A tyrosine on one helix of the peptidoglycan-recognition protein from Timema offers a broad aromatic surface to an approaching binder. Small alanine and glycine residues lie along the same helix, with loops nearby. Here a 64-residue minibinder, made of two helices and a long C-terminal loop, is mutated against that site. All structures and outcomes below are computed, and none comes from an experiment.

Target sequence: MEMVRLLVVMLVSLTGRLVADDNCPHIVSRAGWGARPSKEVEYMIIPVQYVVIIHTVTPECTTASKCAARVAGLQAYYMDTLHYIDIGENFLIGGDGRVYEGAGWHRVGAHTKGYNTMALGIALIGNFNDKLPPKVQLEALKKLLECGVKMGELDPDFKLLAHRQLVATESPGMALFLELQNWPEWAEHV

Starting binder: MRELTESERAFEQFLQAMHEADEILEKYLRDNGSYEAGFRADLDYVRKNLPKRDGPADPDDFPR

Folding the sequences together gives this model.
């Protein structure tokens, strides 16, 4: 709990001087948002070939405090209502521009039936049926993907897919889906 | 036009709990309370008001 408080209030801290890579976004660790431990672990085969973009259909969040609470609430819903082993997505991105570690780079998520072992699921917090995510949220996504390729977590030729291309869902919302089709990594087919 | 499925109703209950918990967190922050206390109150509220379902849900029933 002290780590979560320290992460929220460290505006003028020395941690800003320790930024390692300009292309990698700040990733809030599981400890940083107070995650419960996963019930089980299955590991991804690296490098990952696919990324699936999802929206949460929850209210937007624009502050670190709200976004961390949103992610913790989602984990509780997945684990306590849906009886999943953990939060379903590998990463979540808030309207605060921060990336939140879910299952992470290396653990199999539970986000897209038939594709969990081969794809990272990345959820943008919000509902993007009728509007785009804020620019800061989209830029965090771009930085995360670039970082993943640079670090060898993602194949340099990975395919970006919208959730609705793979399963019967409106996710990630029509507005975001149309935007993703302009991205060079986007693929029409698996 | 269509009645909501059990999964959709559960997700709507979750959303309502999160909306109400947002107000709890904001109140703690506004009243100069600790972020940690507000975060715990928010999460406790969500957990107490989560919909209940028996057994694992089918991922294909997600409303997202």
């Amino acid at each position: 709990m002290e780590m979560v408080r320290l992460l929220v209030v460290m505006l003028v801290s020395l941690t800003g001087r320790l930024v390692a890579d300009d292309n990698c976004p700040h990733i809030v660790s599981r400890a940083g948002w107070g995650a419960r431990p996963s019930k089980e672990v299955e590991y991804m085969i690296i490098p990952v070939q696919y990324v699936v973009i999802i929206h949460t259909v929850t209210p937007e969040c624009t502050t670190a405090s709200k976004c961390a609470a949103r992610v913790a609430g989602l984990q509780a819903y997945y684990m306590d209502t849906l009886h999943y082993i953990d939060i379903g997505e590998n990463f979540l991105i808030g309207g605060d521009g921060r990336v939140y570690e879910g299952a992470g780079w290396h653990r199999v998520g539970a986000h897209t039936k038939g594709y969990n072992t081969m794809a990272l699921g990345i959820a943008l917090i919000g509902n993007f049926n009728d509007k785009l995510p804020p620019k800061v949220q989209l830029e965090a996504l771009k930085k995360l993907l670039e970082c993943g390729v640079k670090m060898g977590e993602l194949d340099p030729d990975f395919k970006l897919l919208a959730h609705r291309q793979l399963v019967a869902t409106e996710s990630p919302g029509m507005a975001l889906f149309l935007e993703l089709q302009n991205w060079p990594e986007w693929a029409e087919h698996v | 036009m269509r009645e909501l499925t059990e999964s959709e109703r559960a997700f709507e209950q979750f959303l309502q709990a999160m909306h109400e918990a947002d107000e709890i967190l904001e109140k703690y922050l506004r009243d100069n309370g600790s972020y940690e206390a507000g975060f715990r109150a928010d999460l406790d509220y969500v957990r107490k008001n989560l919909p209940k379902r028996d057994g694992p849900a089918d991922p294909d029933d997600f409303p997202r």

The tyrosine is target Y77, and binder F11, F14 and L50 all rest against it. Binder D22 and E26 form salt bridges with target R70 and K66, while the binder's loop runs past target T81 to Y84 and ends in R64. Each candidate is compared with the parent sequence, the best design so far. Mutations always refer to the binder.

## Candidate 1

M18Y+E26D+F62L is predicted to bind far worse. In the parent sequence, M18 lies against target T58 and R70, E26 pairs with target K66, and F62 rests on target Y84. A shorter acid might fail to reach the lysine, but the variant has no reliable modelled placement in which to check this.

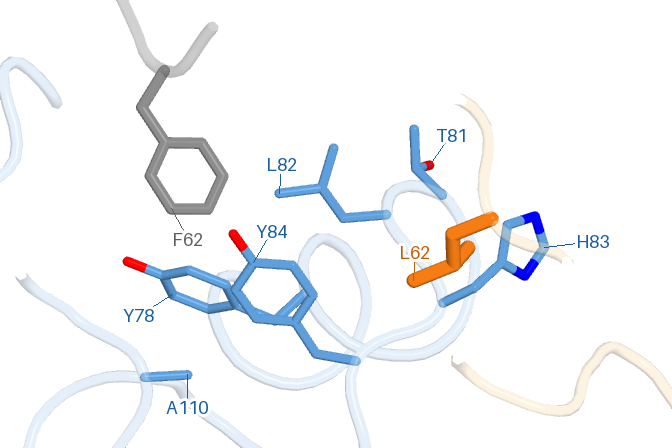
F62L near target Y78, L82 and Y84, with the variant laid onto the earlier pose; in close-ups the old side chain is gray, the new one orange and the target's residues blue. The close-ups each come from a single predicted structure, whose polar contacts are dashed; some don't hold up in repeat predictions, and the text doesn't count them.

## Candidate 2

With L50Q+R53Y+R64F, the modelled interface deteriorates sharply, and no trustworthy pose remains. Originally L50 covers target A76, Y77 and D80, and R53 lies on target T81. R64 makes a hydrogen bond to target Y78 and a salt bridge to target E89. Phenylalanine can supply neither, although the other mutations may share the blame.

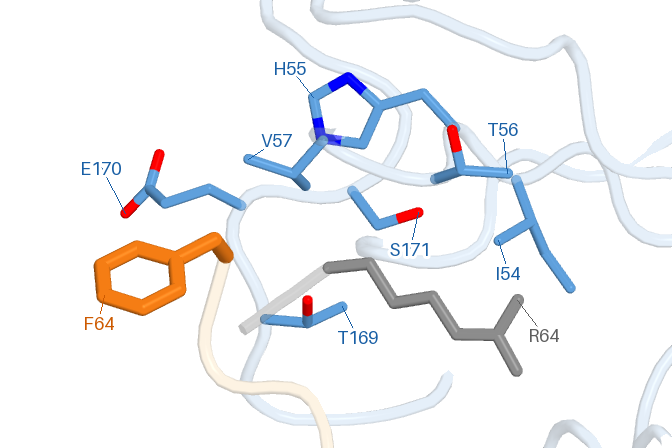
R64F near target I54, H55, T169 and S171.

## Candidate 3

D22N+L50M+R64S is expected to be a much weaker binder, again without a dependable pose. Methionine keeps position 50 hydrophobic, but the other mutations remove the charges that pair with target R70 and E89. Losing those salt bridges is a plausible cause.

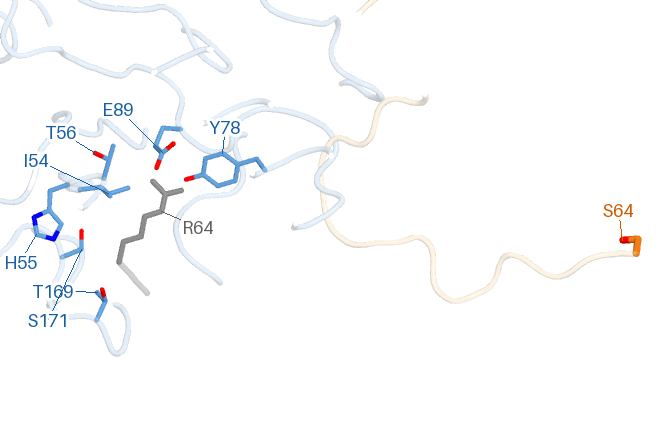
R64S near target H55, Y78 and E89, with the variant laid onto the earlier pose.

## Candidate 4

S7I+D54N+P59V is predicted to impair binding severely. The old contacts do not explain why its placement becomes uncertain: S7 only grazes target Y77, D54 only grazes target H83, and binder P59 has no steady partner. Replacing a proline may loosen the loop.

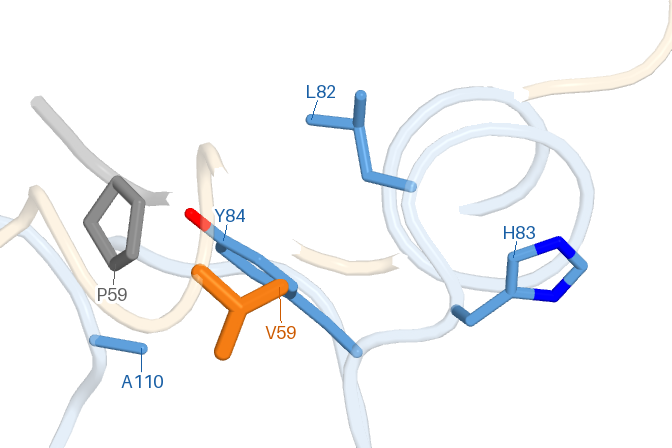
P59V near target L82, H83 and Y84, with the variant laid onto the earlier pose.

## Candidate 5

Y35K+E36F+P56E is predicted to be very harmful and yields no convincing pose. Of the original residues, only Y35 makes substantial contact, against target S65; E36 has no steady contact and P56 brushes target L82. Losing the ring at 35 or the rigid proline at 56 could each matter.

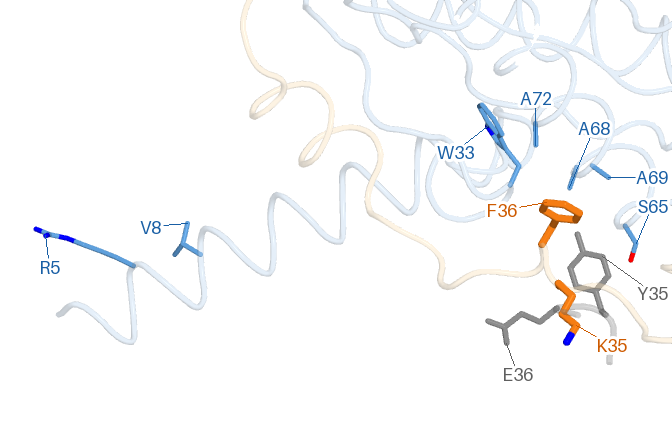
Y35K+E36F near target S65, A68 and A69.

## Candidate 6

For R53W+P56V+P63K, predicted binding is far worse and the pose is unresolved. In the parent sequence, R53 lies against target T81 and makes a hydrogen bond involving backbone with target H83. The two prolines contribute little direct contact, so they may matter by restricting the loop's shape.

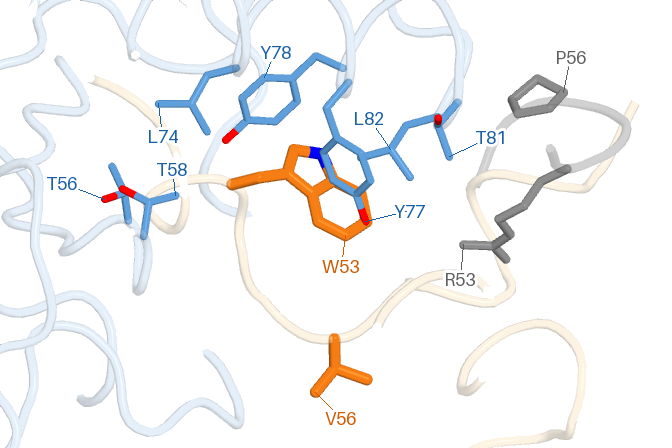
R53W+P56V near target Y77, T81 and L82, with the variant laid onto the earlier pose.

## Candidate 7

M18L+D60R+R64M is expected to be a far weaker binder, with no credible placement. Leucine shortens the side chain that met target T58 and R70. D60R puts a positive charge where aspartate lay against target K113, and R64M removes the charge paired with target E89. Both charge changes look unfavorable, though neither is isolated.

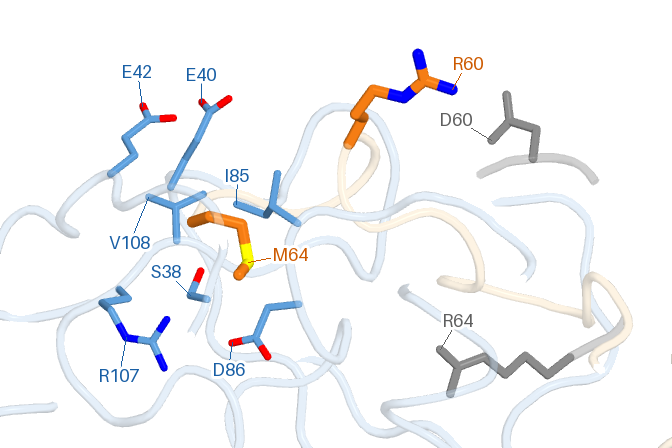
R64M+D60R near target E40, E42, D86 and R107, with the variant laid onto the earlier pose.

## Candidate 8

F11H+L29K+E36I is predicted to impair binding greatly. H11 still meets target Y77 and gains a hydrogen bond involving backbone, but loses phenylalanine's contact with target V57. K29 gives up a light touch on target S65, while I36 acquires one. The pose shifts, and binder E26 no longer lies against target K66. A smaller, more polar ring may suit the V57 and Y77 surface poorly.

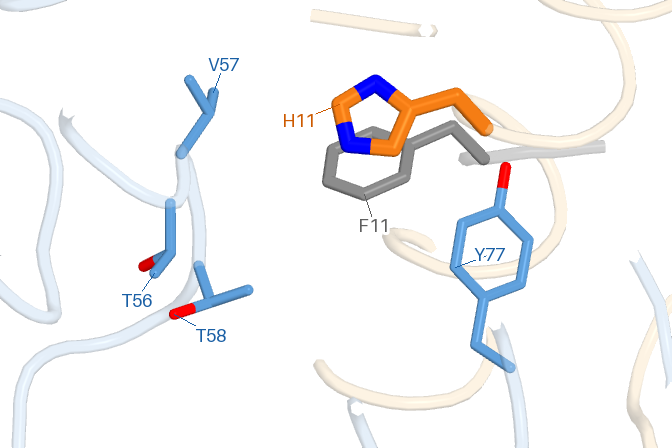
F11H near target V57, T58 and Y77.

## Candidate 9

With D42F+V46L+D60N, the modelled interface improves. D42 and V46 only skimmed target A69 and G73, respectively; now F42 covers both, and L46 settles on G73. Alanine and glycine leave room on a helix surface, which larger hydrophobic side chains can plausibly fill.

N60 keeps the contact with target K113, and binder D58 now forms a salt bridge to that lysine. Binder P56 and P59 gain contacts with target H83 and Y84, while binder L25 and F39 lose those with target K66 and A68. All three mutations enter the parent sequence.

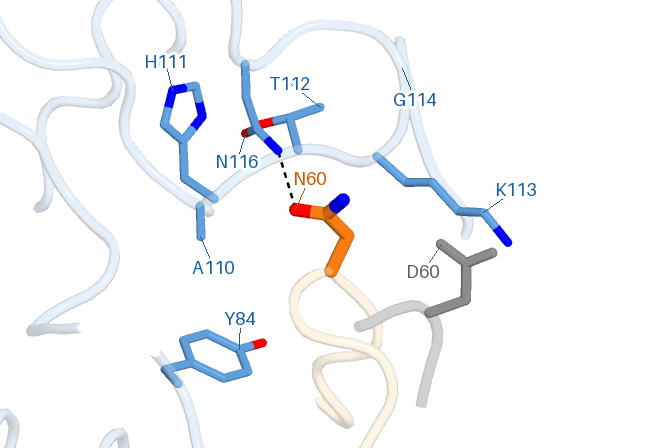
D60N near target H111, T112 and K113, with the old binder laid onto the new pose.

## Candidate 10

S7D+R47L+F62L is predicted to bind better. D7, like serine, hardly reaches target Y77. R47L removes a positive charge close to target R36, probably relieving repulsion, and leaves a leucine that lightly touches target R36, A76 and D80. F62 had come to lie on target Y78 and L82; leucine keeps only L82.

Binder A57 and R64 gain backbone hydrogen bonds with target Y84 and S171, although binder L43 leaves target A72. F62L also appeared in candidate 1, with different companions and a different parent sequence, which shows why a group's outcome cannot be assigned to each member. All three mutations are carried forward.

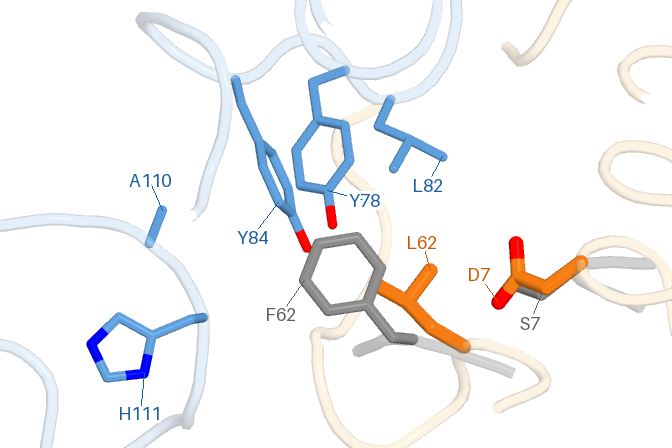
F62L+S7D, with target Y78, L82 and Y84 among the residues drawn.

## Candidate 11

E26Q+Y35D+F42S is expected to be a weaker binder. Q26 loses the salt bridge to target K66, D35 scarcely reaches target S65, and S42 abandons target A69 and G73. New contacts from binder F39, L43 and P51 apparently cannot make up for the loss of a charge pair and two aromatic rings.

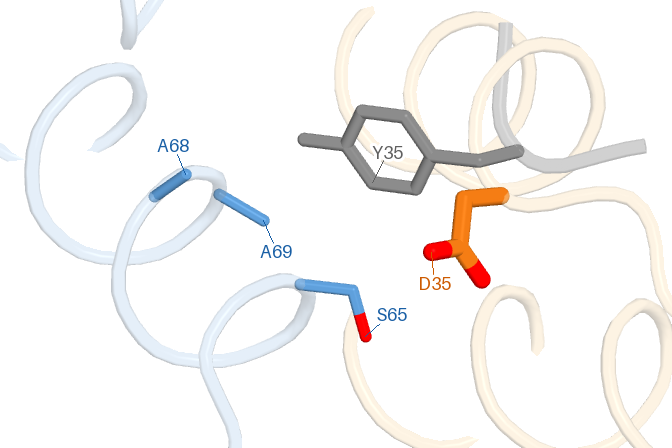
Y35D near target S65, A68 and A69.

## Candidate 12

The modelled interface deteriorates greatly with F14I+F39L+L46M. F14 spanned target G73, L74 and Y77, whereas isoleucine reaches only Y77. L39 keeps target A69 but loses A72, and M46 only brushes target G73. Despite some gains elsewhere, binder F42 and L50 also lose contact with target G73 and Y77. All the replacements are hydrophobic, which suggests that size and shape matter on this helix.

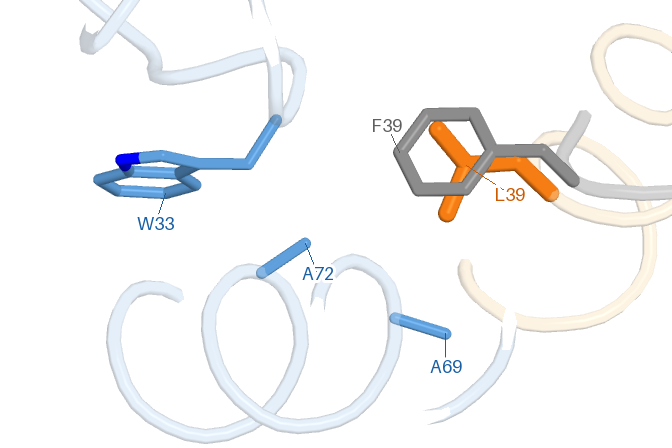
F39L near target W33, A69 and A72.

## Candidate 13

A10I alone is predicted to be helpful. Both alanine and isoleucine only graze target Y77 and T81, and binder P51 stops resting on T81, so the contacts do not explain the gain. The larger side chain may support neighboring interface residues. I10 joins the parent sequence.

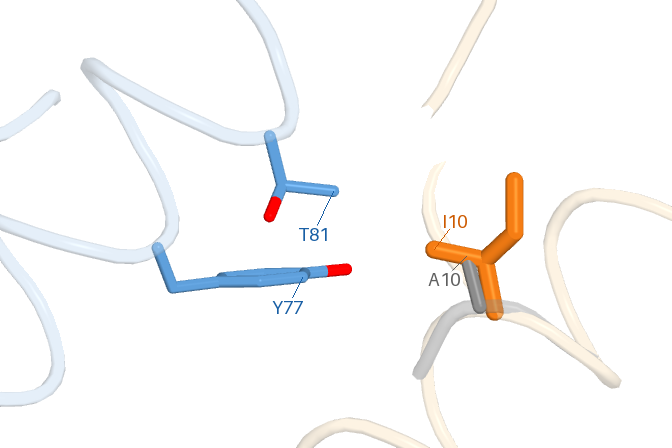
A10I near target Y77 and T81.

## Candidate 14

F14Y+D58Y+R64Y is predicted to bind worse. Y14 preserves the contacts with target G73, L74 and Y77, but Y58 loses the salt bridge to target K113. R64 had lain against target I54 and S171, hydrogen-bonded to target H55, Y78 and S171, and paired with target E89; tyrosine merely brushes target A110. Binder P56 and A57 also lose their hold on target H83 and L82, so the damage probably lies in the loop.

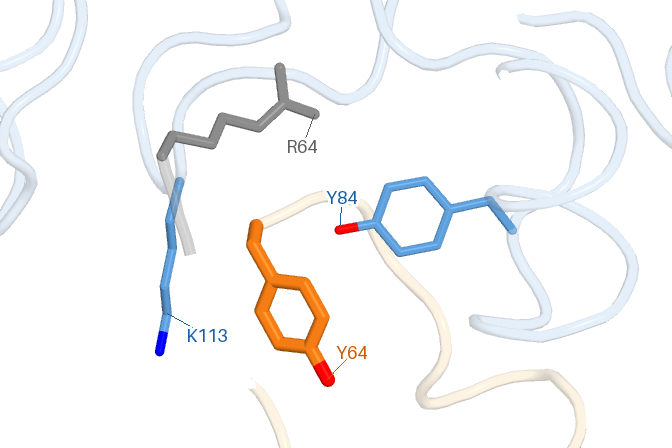
R64Y, with target Y84 and K113 drawn and the old binder laid onto the new pose.

## Candidate 15

L25F is predicted to be harmless but no improvement. Leucine skims target S65, K66 and A69, while phenylalanine sits more fully on S65 and A69. Added contact therefore need not improve predicted binding, and the parent sequence keeps leucine.

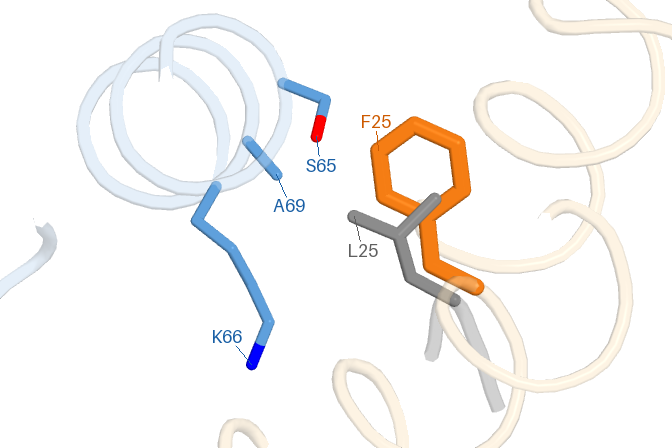
L25F near target S65, K66 and A69.

## Candidate 16

L46F+P56A+D58A is expected to be a much weaker binder. F46 keeps target G73 and adds A76, but binder F14 loses G73, possibly through crowding. A56 nearly lets go of target H83, and A58 cannot pair with target K113. Binder P59 also leaves target H111, and N60 loses its hydrogen bond to the backbone of target K113. Either helix crowding or a loosened loop could account for the result.

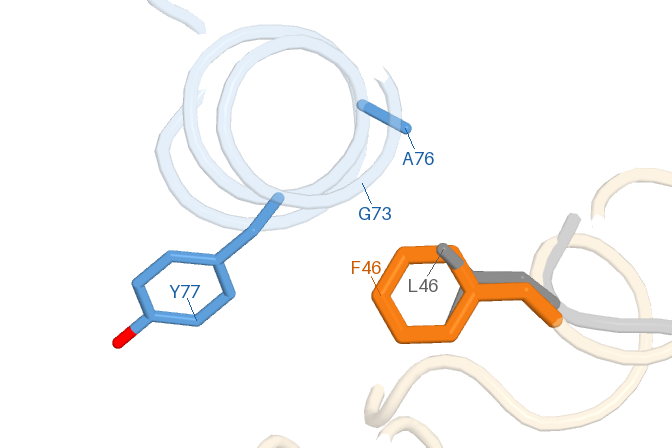
L46F near target G73, A76 and Y77.

## What the target wants

The best design is candidate 13, which carries S7D+A10I+D42F+V46L+R47L+D60N+F62L. It is predicted to bind far better than the start, with a confidently modelled interface.

Final binder: MRELTEDERIFEQFLQAMHEADEILEKYLRDNGSYEAGFRAFLDYLLKNLPKRDGPADPNDLPR

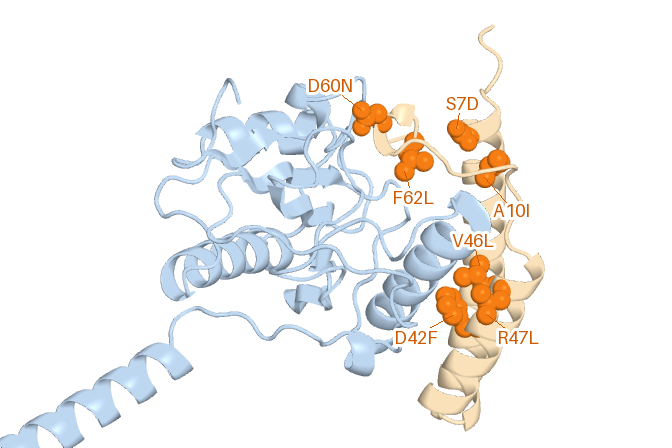
The whole final complex, with the target pale blue, the binder pale orange and side chains that differ from the start as orange spheres.

The predictions favor well-fitted hydrophobic cover over the target helix from A69 to Y77: phenylalanine at binder positions 11, 14, 39 and 42, and leucine at 46 and 50. At the margins, they favor binder Y35 on target S65, acidic D22 and E26 opposite target R70 and K66, an uncharged residue at 47 near target R36, and isoleucine at 10.

In the binder's loop, the favored arrangement has P56 on target H83, P59 on target Y84, A110 and H111, and D58 and N60 at target K113. Terminal R64 reaches target Y78 and E89, and every candidate that replaces it is predicted to bind worse.

The predictions argue against shrinking the central aromatic residues, removing salt bridges or replacing the loop prolines. Because most mutations come in groups, they support this overall pattern more firmly than any single choice within it.